# Designing a minibinder against an archaeal DUF86 domain-containing protein

The target was a DUF86 domain-containing protein from Archaea.

Target sequence: MAKPSIKERIDEKIEQIDKFMEELYSSIPQSLELEDYKKDFKLKAICEHYFEKIIEAVEDLAFLVMNHKEFKYPEYENEIFDILYKNKIISEILTKKLKNAKGMRNFIAHQYGKIDDVLVYHAIFEELEKDINEFLDNIKEVMR

Starting binder: QRRFRRRNMSPEQLRELLMEVIEALEKILAELKKKKKGDDPDIDEQIEIVEDMIEMVRKELAEV

Folding the sequences together gives this model.
Amino acid sequence: MAKPSIKERIDEKIEQIDKFMEELYSSIPQSLELEDYKKDFKLKAICEHYFEKIIEAVEDLAFLVMNHKEFKYPEYENEIFDILYKNKIISEILTKKLKNAKGMRNFIAHQYGKIDDVLVYHAIFEELEKDINEFLDNIKEVMR
Amino acid sequence: QRRFRRRNMSPEQLRELLMEVIEALEKILAELKKKKKGDDPDIDEQIEIVEDMIEMVRKELAEV
Repeated sequence: MAKPSIKERIDEKIEQIDKFMEELYSSIPQSLELEDYKKDFKLKAICEHYFEKIIEAVEDLAFLVMNHKEFKYPEYENEIFDILYKNKIISEILTKKLKNAKGMRNFIAHQYGKIDDVLVYHAIFEELEKDINEFLDNIKEVMR
Repeated sequence: QRRFRRRNMSPEQLRELLMEVIEALEKILAELKKKKKGDDPDIDEQIEIVEDMIEMVRKELAEV
């Protein structure tokens, strides 16, 4: 069985992220008040689940791109987005937003059931779609 | 091109949301500082991340 190349793995990861984004946003209302979000147990579970899956896949993609481009391996895992920034793949602002999203994913995983709903709500309804689509566009551009 | 989905919030509603986000982040920050015992690089990193989150949201709030 032939193993996929790094470039093929990059393409597959982009498709996976696109699929997760489509599944998430087709499963939730386009707009919703915070108080209605707080009351909807099923919606909260969907948003938390997909937030974690999407951010994990974004980190995987960043790692694949770093390996494909043969950038210097970071000393710490939290530096992966800084590596992409230093190599002019993503902006400084997007770097900070992705590092913050990774931090929040870690908080969700570590403090399950005690994360304030407003944090996930703000991420899902205000930031994530724009930030992830921008990231994917940047990766596609450098992979031409 | 992918479409961004945007909320139709009044400036007042957005301001209230961002203030709640900051309050939630400050609770996390307080818990992290309380858990810190001496030199703990992992907790120090988490504190820095939360402080950066608060800074970014405060900048967004100031522009509303």

Every structure and outcome below came from computational prediction, not from laboratory measurement.

## Step 1: p.Leu17Ile and p.Glu31Ser

The modeled complex suggested that p.Leu17Ile with p.Glu31Ser loosened binding relative to the parent, here the starting design. In the binder's first helix, Leu17 had rested against target Tyr121, while Glu31 had no consistent partner. The variant could not be placed reliably on the target. Isoleucine branches close to the backbone and may have fitted less well, but the two effects could not be separated. Neither replacement was kept.

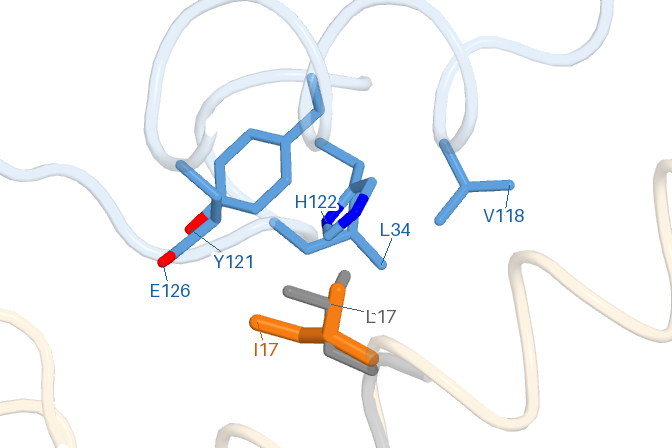
The p.Leu17Ile site near target Leu34, Tyr121 and His122, with the old side chain in gray, the new one in orange and target residues in blue. The close-ups each come from a single predicted structure, whose polar contacts are dashed; a bond that most other predictions lack is treated as absent in the text.

## Step 2: p.Val21Ile

Once p.Val21Ile was introduced, the binder was predicted to bind more weakly. Val21, in the first helix, had lain against target His122, and with isoleucine no dependable binding arrangement emerged. The replacement added only one carbon, which suggested little spare room at this spot. The parent was retained.

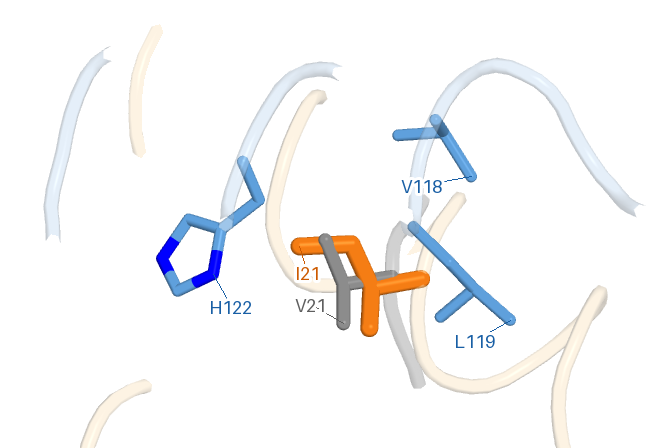
The p.Val21Ile site with target Val118, Leu119 and His122.

## Step 3: p.Met56Tyr

With p.Met56Tyr, the prediction was a worse binder. Met56, in the second helix, had lain along target Lys96 and Lys97, whose hydrocarbon stems can accommodate a flexible nonpolar neighbor. A rigid ring may have been harder to fit, although the variant's placement was too uncertain to show this. Methionine stayed.

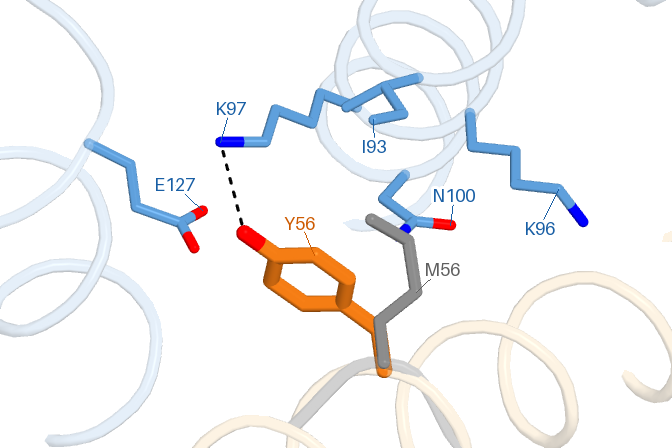
The p.Met56Tyr site with target Lys96, Lys97 and Asn100.

## Step 4: p.Ile28Leu

The modeled complex suggested that p.Ile28Leu tightened binding greatly. Both side chains, in the first helix, met target Phe107. Elsewhere, binder Leu18 gained contact with target His122, and binder Arg7 lost its salt bridge to target Glu126. Leucine is the same size as isoleucine but branches farther out and favors helices more, so it may have seated the helix better against the target. This design became the parent.

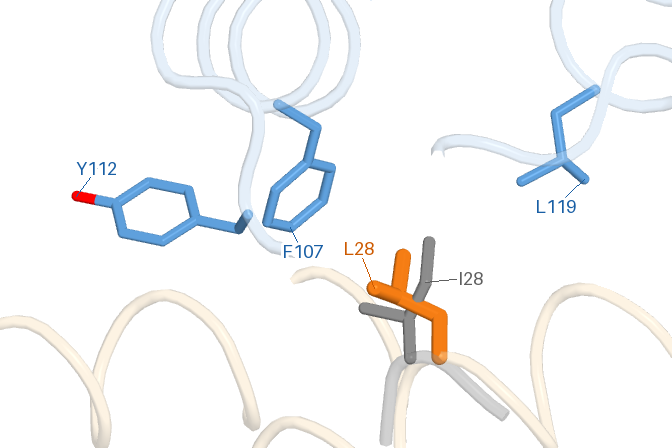
The p.Ile28Leu site with target Phe107, Tyr112 and Leu119.

## Step 5: p.Arg7Trp

After p.Arg7Trp was introduced, predicted binding was much weaker. In the binder's N-terminal loop, Arg7 had touched target Gln30 and Phe125 and hydrogen-bonded to the Gln30 backbone. Tryptophan lay against target Phe125 and Glu126 instead, and distant binder Leu32 lost contact with target Phe107. The bulky ring may have shifted the binder at the expense of its helical contacts. It was discarded.

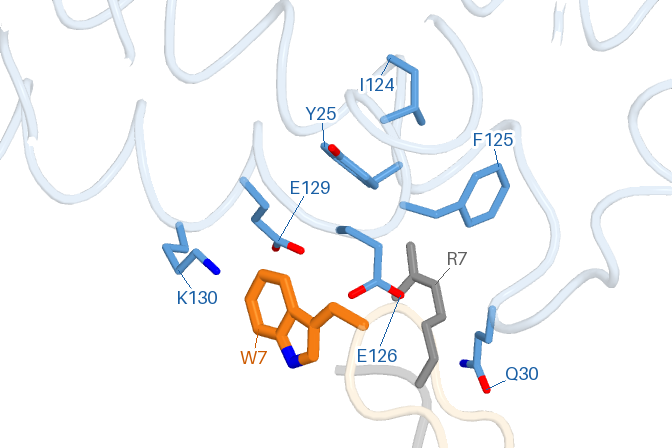
The p.Arg7Trp site with target Gln30, Phe125 and Glu126.

## Step 6: p.Ala24Asn

For p.Ala24Asn, the prediction was a far worse binder. Ala24, in the first helix, had sat against target Asp116 and Leu119, and the variant had no reliable position on the target. Alanine lets a helix approach closely, whereas the larger, polar asparagine probably crowded the site. Alanine stayed.

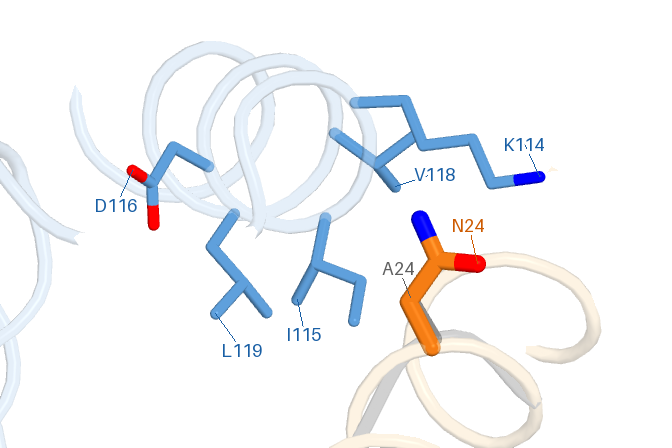
The p.Ala24Asn site with target Asp116, Val118 and Leu119.

## Step 7: p.Glu45Thr and p.Asp52Tyr

The modeled complex suggested that p.Glu45Thr with p.Asp52Tyr loosened binding sharply. In the second helix, Glu45 had hydrogen-bonded to target Asn78, and Asp52 had just grazed target Asn100. The variant's placement was uncertain. Threonine may have been too short to reach Asn78, or tyrosine too large beside Asn100, but neither could be singled out. Both were dropped.

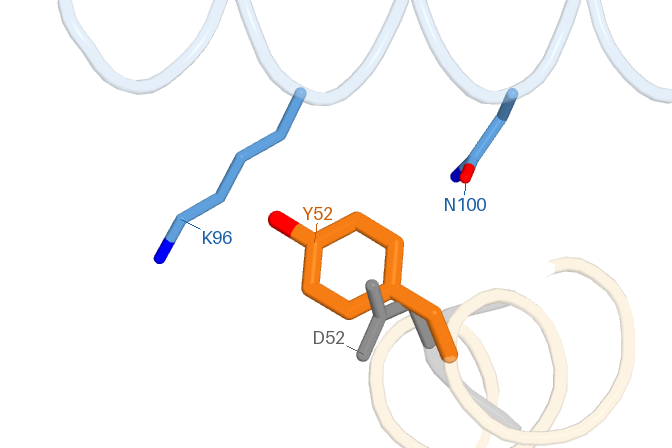
The p.Asp52Tyr site with target Lys96 and Asn100.

## Step 8: p.Asp42Glu and p.Met53Gln

Once p.Asp42Glu and p.Met53Gln were introduced into the second helix, the binder was expected to bind more weakly. Position 42 had no lasting target contact either way. Met53 had reached across target Asn100, Gly103, Met104 and Phe107, whereas glutamine kept only Asn100, and binder Ile49 also lost Gly103. A polar amide plausibly suited this largely nonpolar patch poorly, though it was not tested alone. The parent was retained.

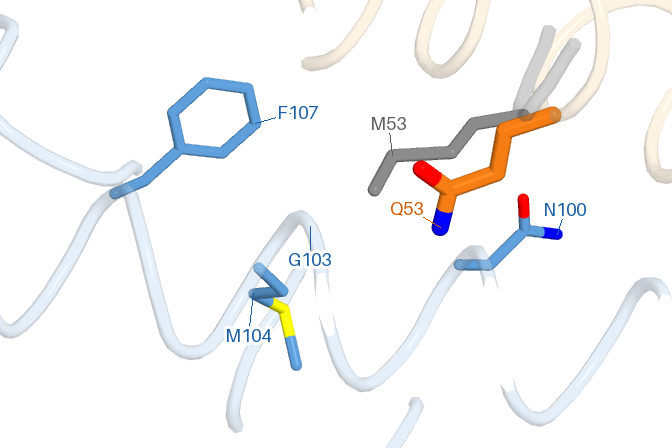
The p.Met53Gln site with target Asn100, Gly103, Met104 and Phe107.

## Step 9: p.Val21Ile

With p.Val21Ile, now on the Leu28 parent, the prediction was a far worse binder. Valine had again rested on target His122, and isoleucine again left the complex without a dependable arrangement. The same direction on two backgrounds strengthened the inference of a tight space. Valine stayed.

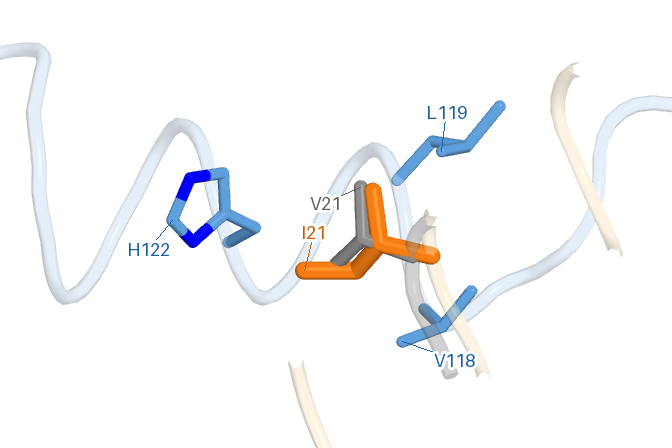
The p.Val21Ile site beside target Val118, Leu119 and His122.

## Step 10: p.Asp52Ser

The modeled complex suggested that p.Asp52Ser tightened binding. Aspartate, in the second helix, had only brushed target Asn100, while serine formed a hydrogen bond with it. A small, uncharged hydroxyl can donate or accept such a bond and costs less to shield from water than a carboxylate, which may explain the gain. This design became the parent.

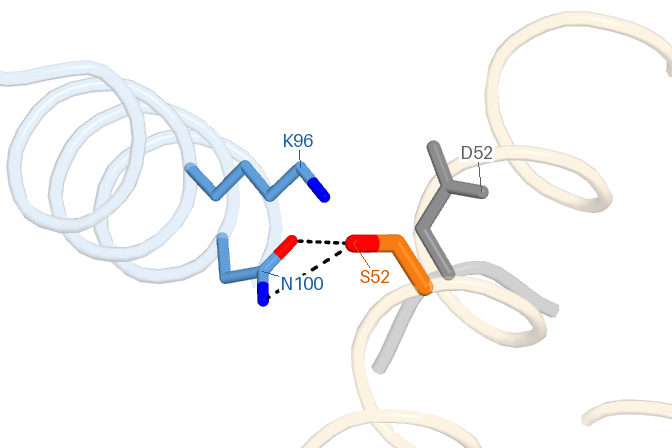
The p.Asp52Ser site with target Lys96 and Asn100.

## Step 11: p.Met53Phe

After p.Met53Phe was introduced, predicted binding was much weaker. Met53 had fitted against target Asn100, Met104 and Phe107, and the variant could not be positioned with confidence. Taken with the glutamine variant, this suggested that the site needed a side chain that was slender and flexible as well as nonpolar. Methionine stayed.

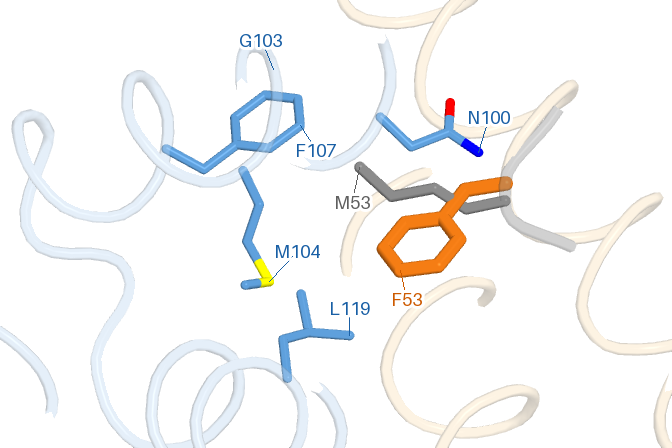
The p.Met53Phe site with target Asn100, Met104 and Phe107.

## Step 12: p.Arg5Pro and p.Leu17Tyr

For p.Arg5Pro with p.Leu17Tyr, the prediction was a better binder. In the loop, Arg5 had no consistent partner, and proline only grazed target Gln30. In the first helix, Leu17 had touched target Tyr121, while tyrosine also reached Leu34 and His122 and hydrogen-bonded to the latter. Binder Glu60 also no longer lay near the like-charged target Glu127. The ring's wider reach offered a plausible explanation, but proline may have contributed by stiffening the loop. Both replacements were carried into the new parent.

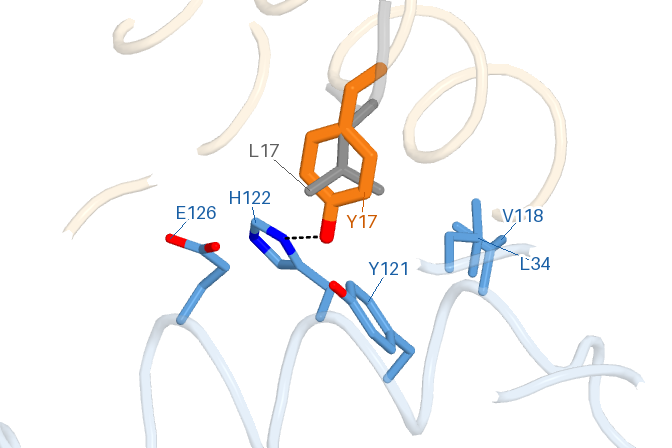
The p.Leu17Tyr site with target Leu34, Tyr121 and His122.

## Step 13: p.Arg6Leu

The modeled complex suggested that p.Arg6Leu left binding about the same. Arg6, in the loop, had formed a salt bridge with target Glu126, and leucine simply leaned against that residue. Exposed salt bridges often add little because water competes for both charges, which may have applied here. The parent was retained.

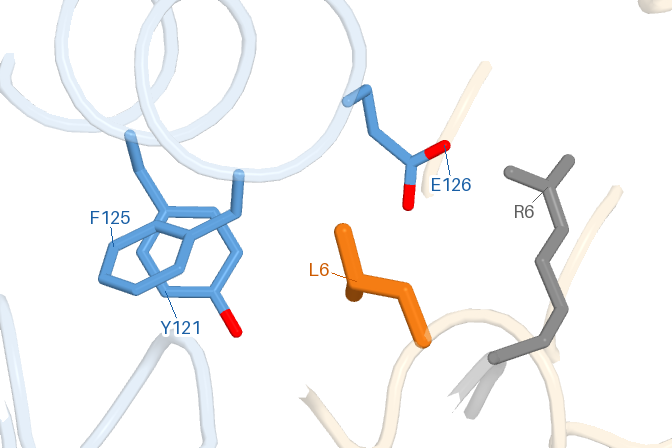
The p.Arg6Leu site with target Phe125 and Glu126, with the old binder overlaid on the new pose.

## Step 14: p.Arg2Ser and p.Arg7Glu

Once p.Arg2Ser and p.Arg7Glu were introduced into the loop, predicted binding was neither tighter nor weaker. Arg2 had grazed target Gln30 and Glu129, and serine grazed target Ser31. In this parent Arg7 had a salt bridge to target Glu126, while glutamate found no stable partner. The bridge thus appeared dispensable, suggesting that tryptophan's earlier cost came from bulk rather than lost charge. Neither replacement was kept.

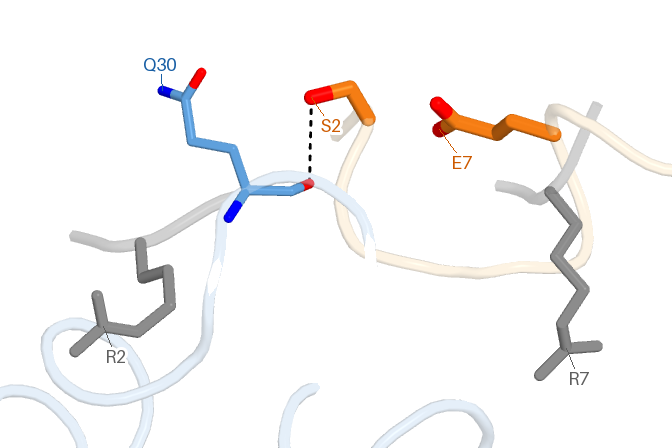
The p.Arg2Ser and p.Arg7Glu sites with target Gln30, with the old binder overlaid on the new pose.

## Step 15: p.Gln46Asn

With p.Gln46Asn, no real change in binding was predicted. The shorter amide, in the second helix, kept glutamine's contact with target Phe107 and also touched and hydrogen-bonded to target Tyr112. Binder Leu32 reached Tyr112 too, and binder Ile49 moved from target Lys99 to Gly103. The contacts did not explain why these additions brought no gain. Glutamine stayed.

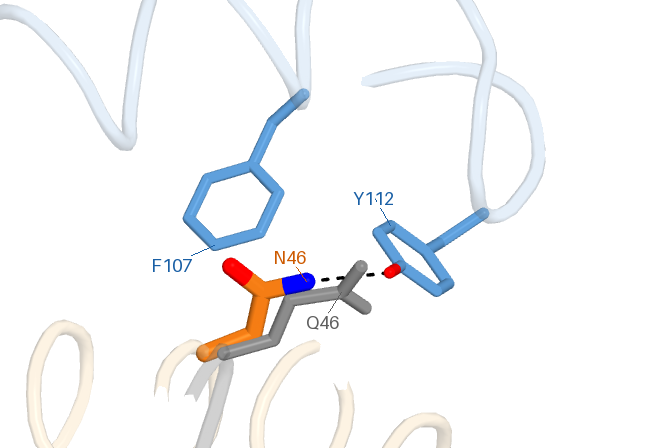
The p.Gln46Asn site with target Phe107 and Tyr112.

## Step 16: p.Phe4Asn and p.Arg7Glu

The modeled complex suggested that p.Phe4Asn with p.Arg7Glu made little difference to binding. Phe4 had nestled against target Tyr25, Ile28 and Gln30, whereas asparagine only skimmed target Phe125 and Glu126. Position 7 again lost its salt bridge, while binder Arg6 gained a backbone hydrogen bond with Glu126. The loop seemed able to trade one set of contacts for another. The parent was retained.

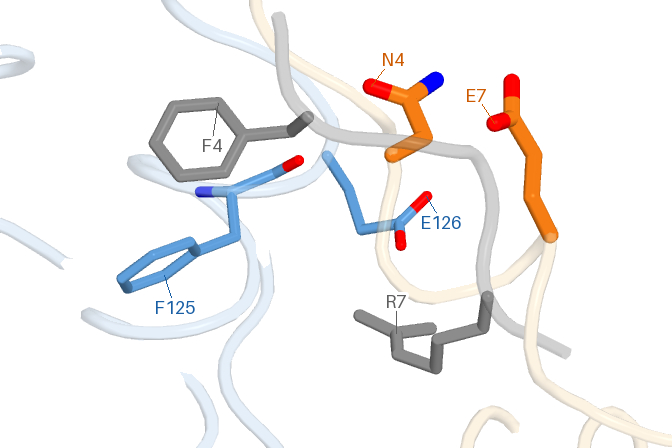
The p.Phe4Asn and p.Arg7Glu sites with target Phe125 and Glu126, with the old binder overlaid on the new pose.

## Step 17: p.Arg2Phe

After p.Arg2Phe was introduced, predicted binding was essentially unchanged. Arg2 had made glancing contact with target Gln30 and Glu129, and phenylalanine settled against Glu129. A ring near the chain's tip, beside a charged residue, probably buried little useful surface. It was not kept.

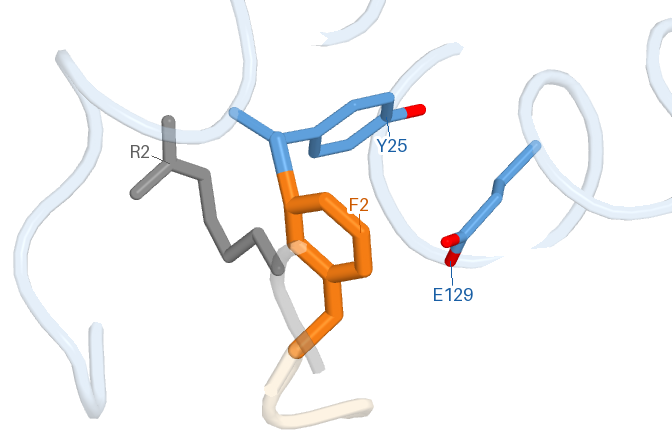
The p.Arg2Phe site with target Tyr25 and Glu129, with the old binder overlaid on the new pose.

## The final design

The best design came from step 12 and carried p.Arg5Pro, p.Leu17Tyr, p.Ile28Leu and p.Asp52Ser. It was predicted to bind far better than the starting design, with a confidently modeled interface.

Final binder: QRRFPRRNMSPEQLREYLMEVIEALEKLLAELKKKKKGDDPDIDEQIEIVESMIEMVRKELAEV

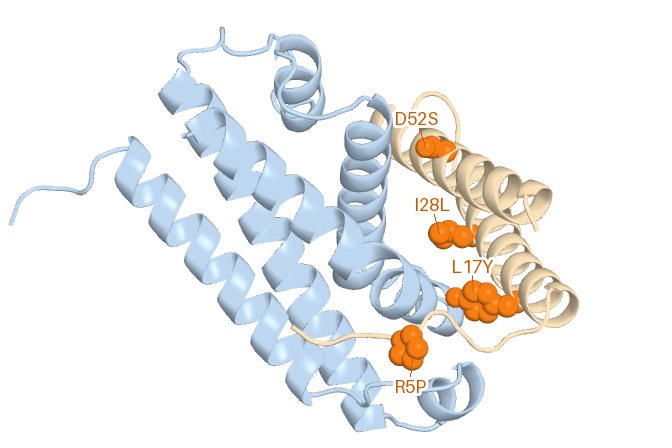
The whole final complex, with the target in pale blue, the binder in pale orange and side chains that differ from the start as orange spheres.

## What this target wants from a binder

The predictions favored close shape matching along both binder helices. In the first, they favored leucine at 28 against target Phe107, alanine at 24 against target Asp116 and Leu119, and valine at 21 against target His122. Tyrosine at 17 spanned target Leu34, Tyr121 and His122, though its predicted benefit was seen only alongside Pro5. Binder Leu25 on target Leu119, binder Leu32 and Val50 on target Phe107, and the salt bridge from binder Glu20 to target Lys38 also featured but were never varied.

In the second helix, the predictions favored a small hydrogen-bonding residue at 52 for target Asn100, and flexible methionines at 53, by target Met104, and at 56, along target Lys96 and Lys97. Either amide served at 46.

They disfavored enlarging binder positions 21 and 24, and placing aromatic rings at 53 and 56. Glutamine at 53, tyrosine at 52, threonine at 45 and isoleucine at 17 were also suspect, though each was tried only in a pair. Apart from a large predicted penalty for tryptophan at 7, the N-terminal loop tolerated change, and its salt bridges appeared to matter much less than the fit of the helices.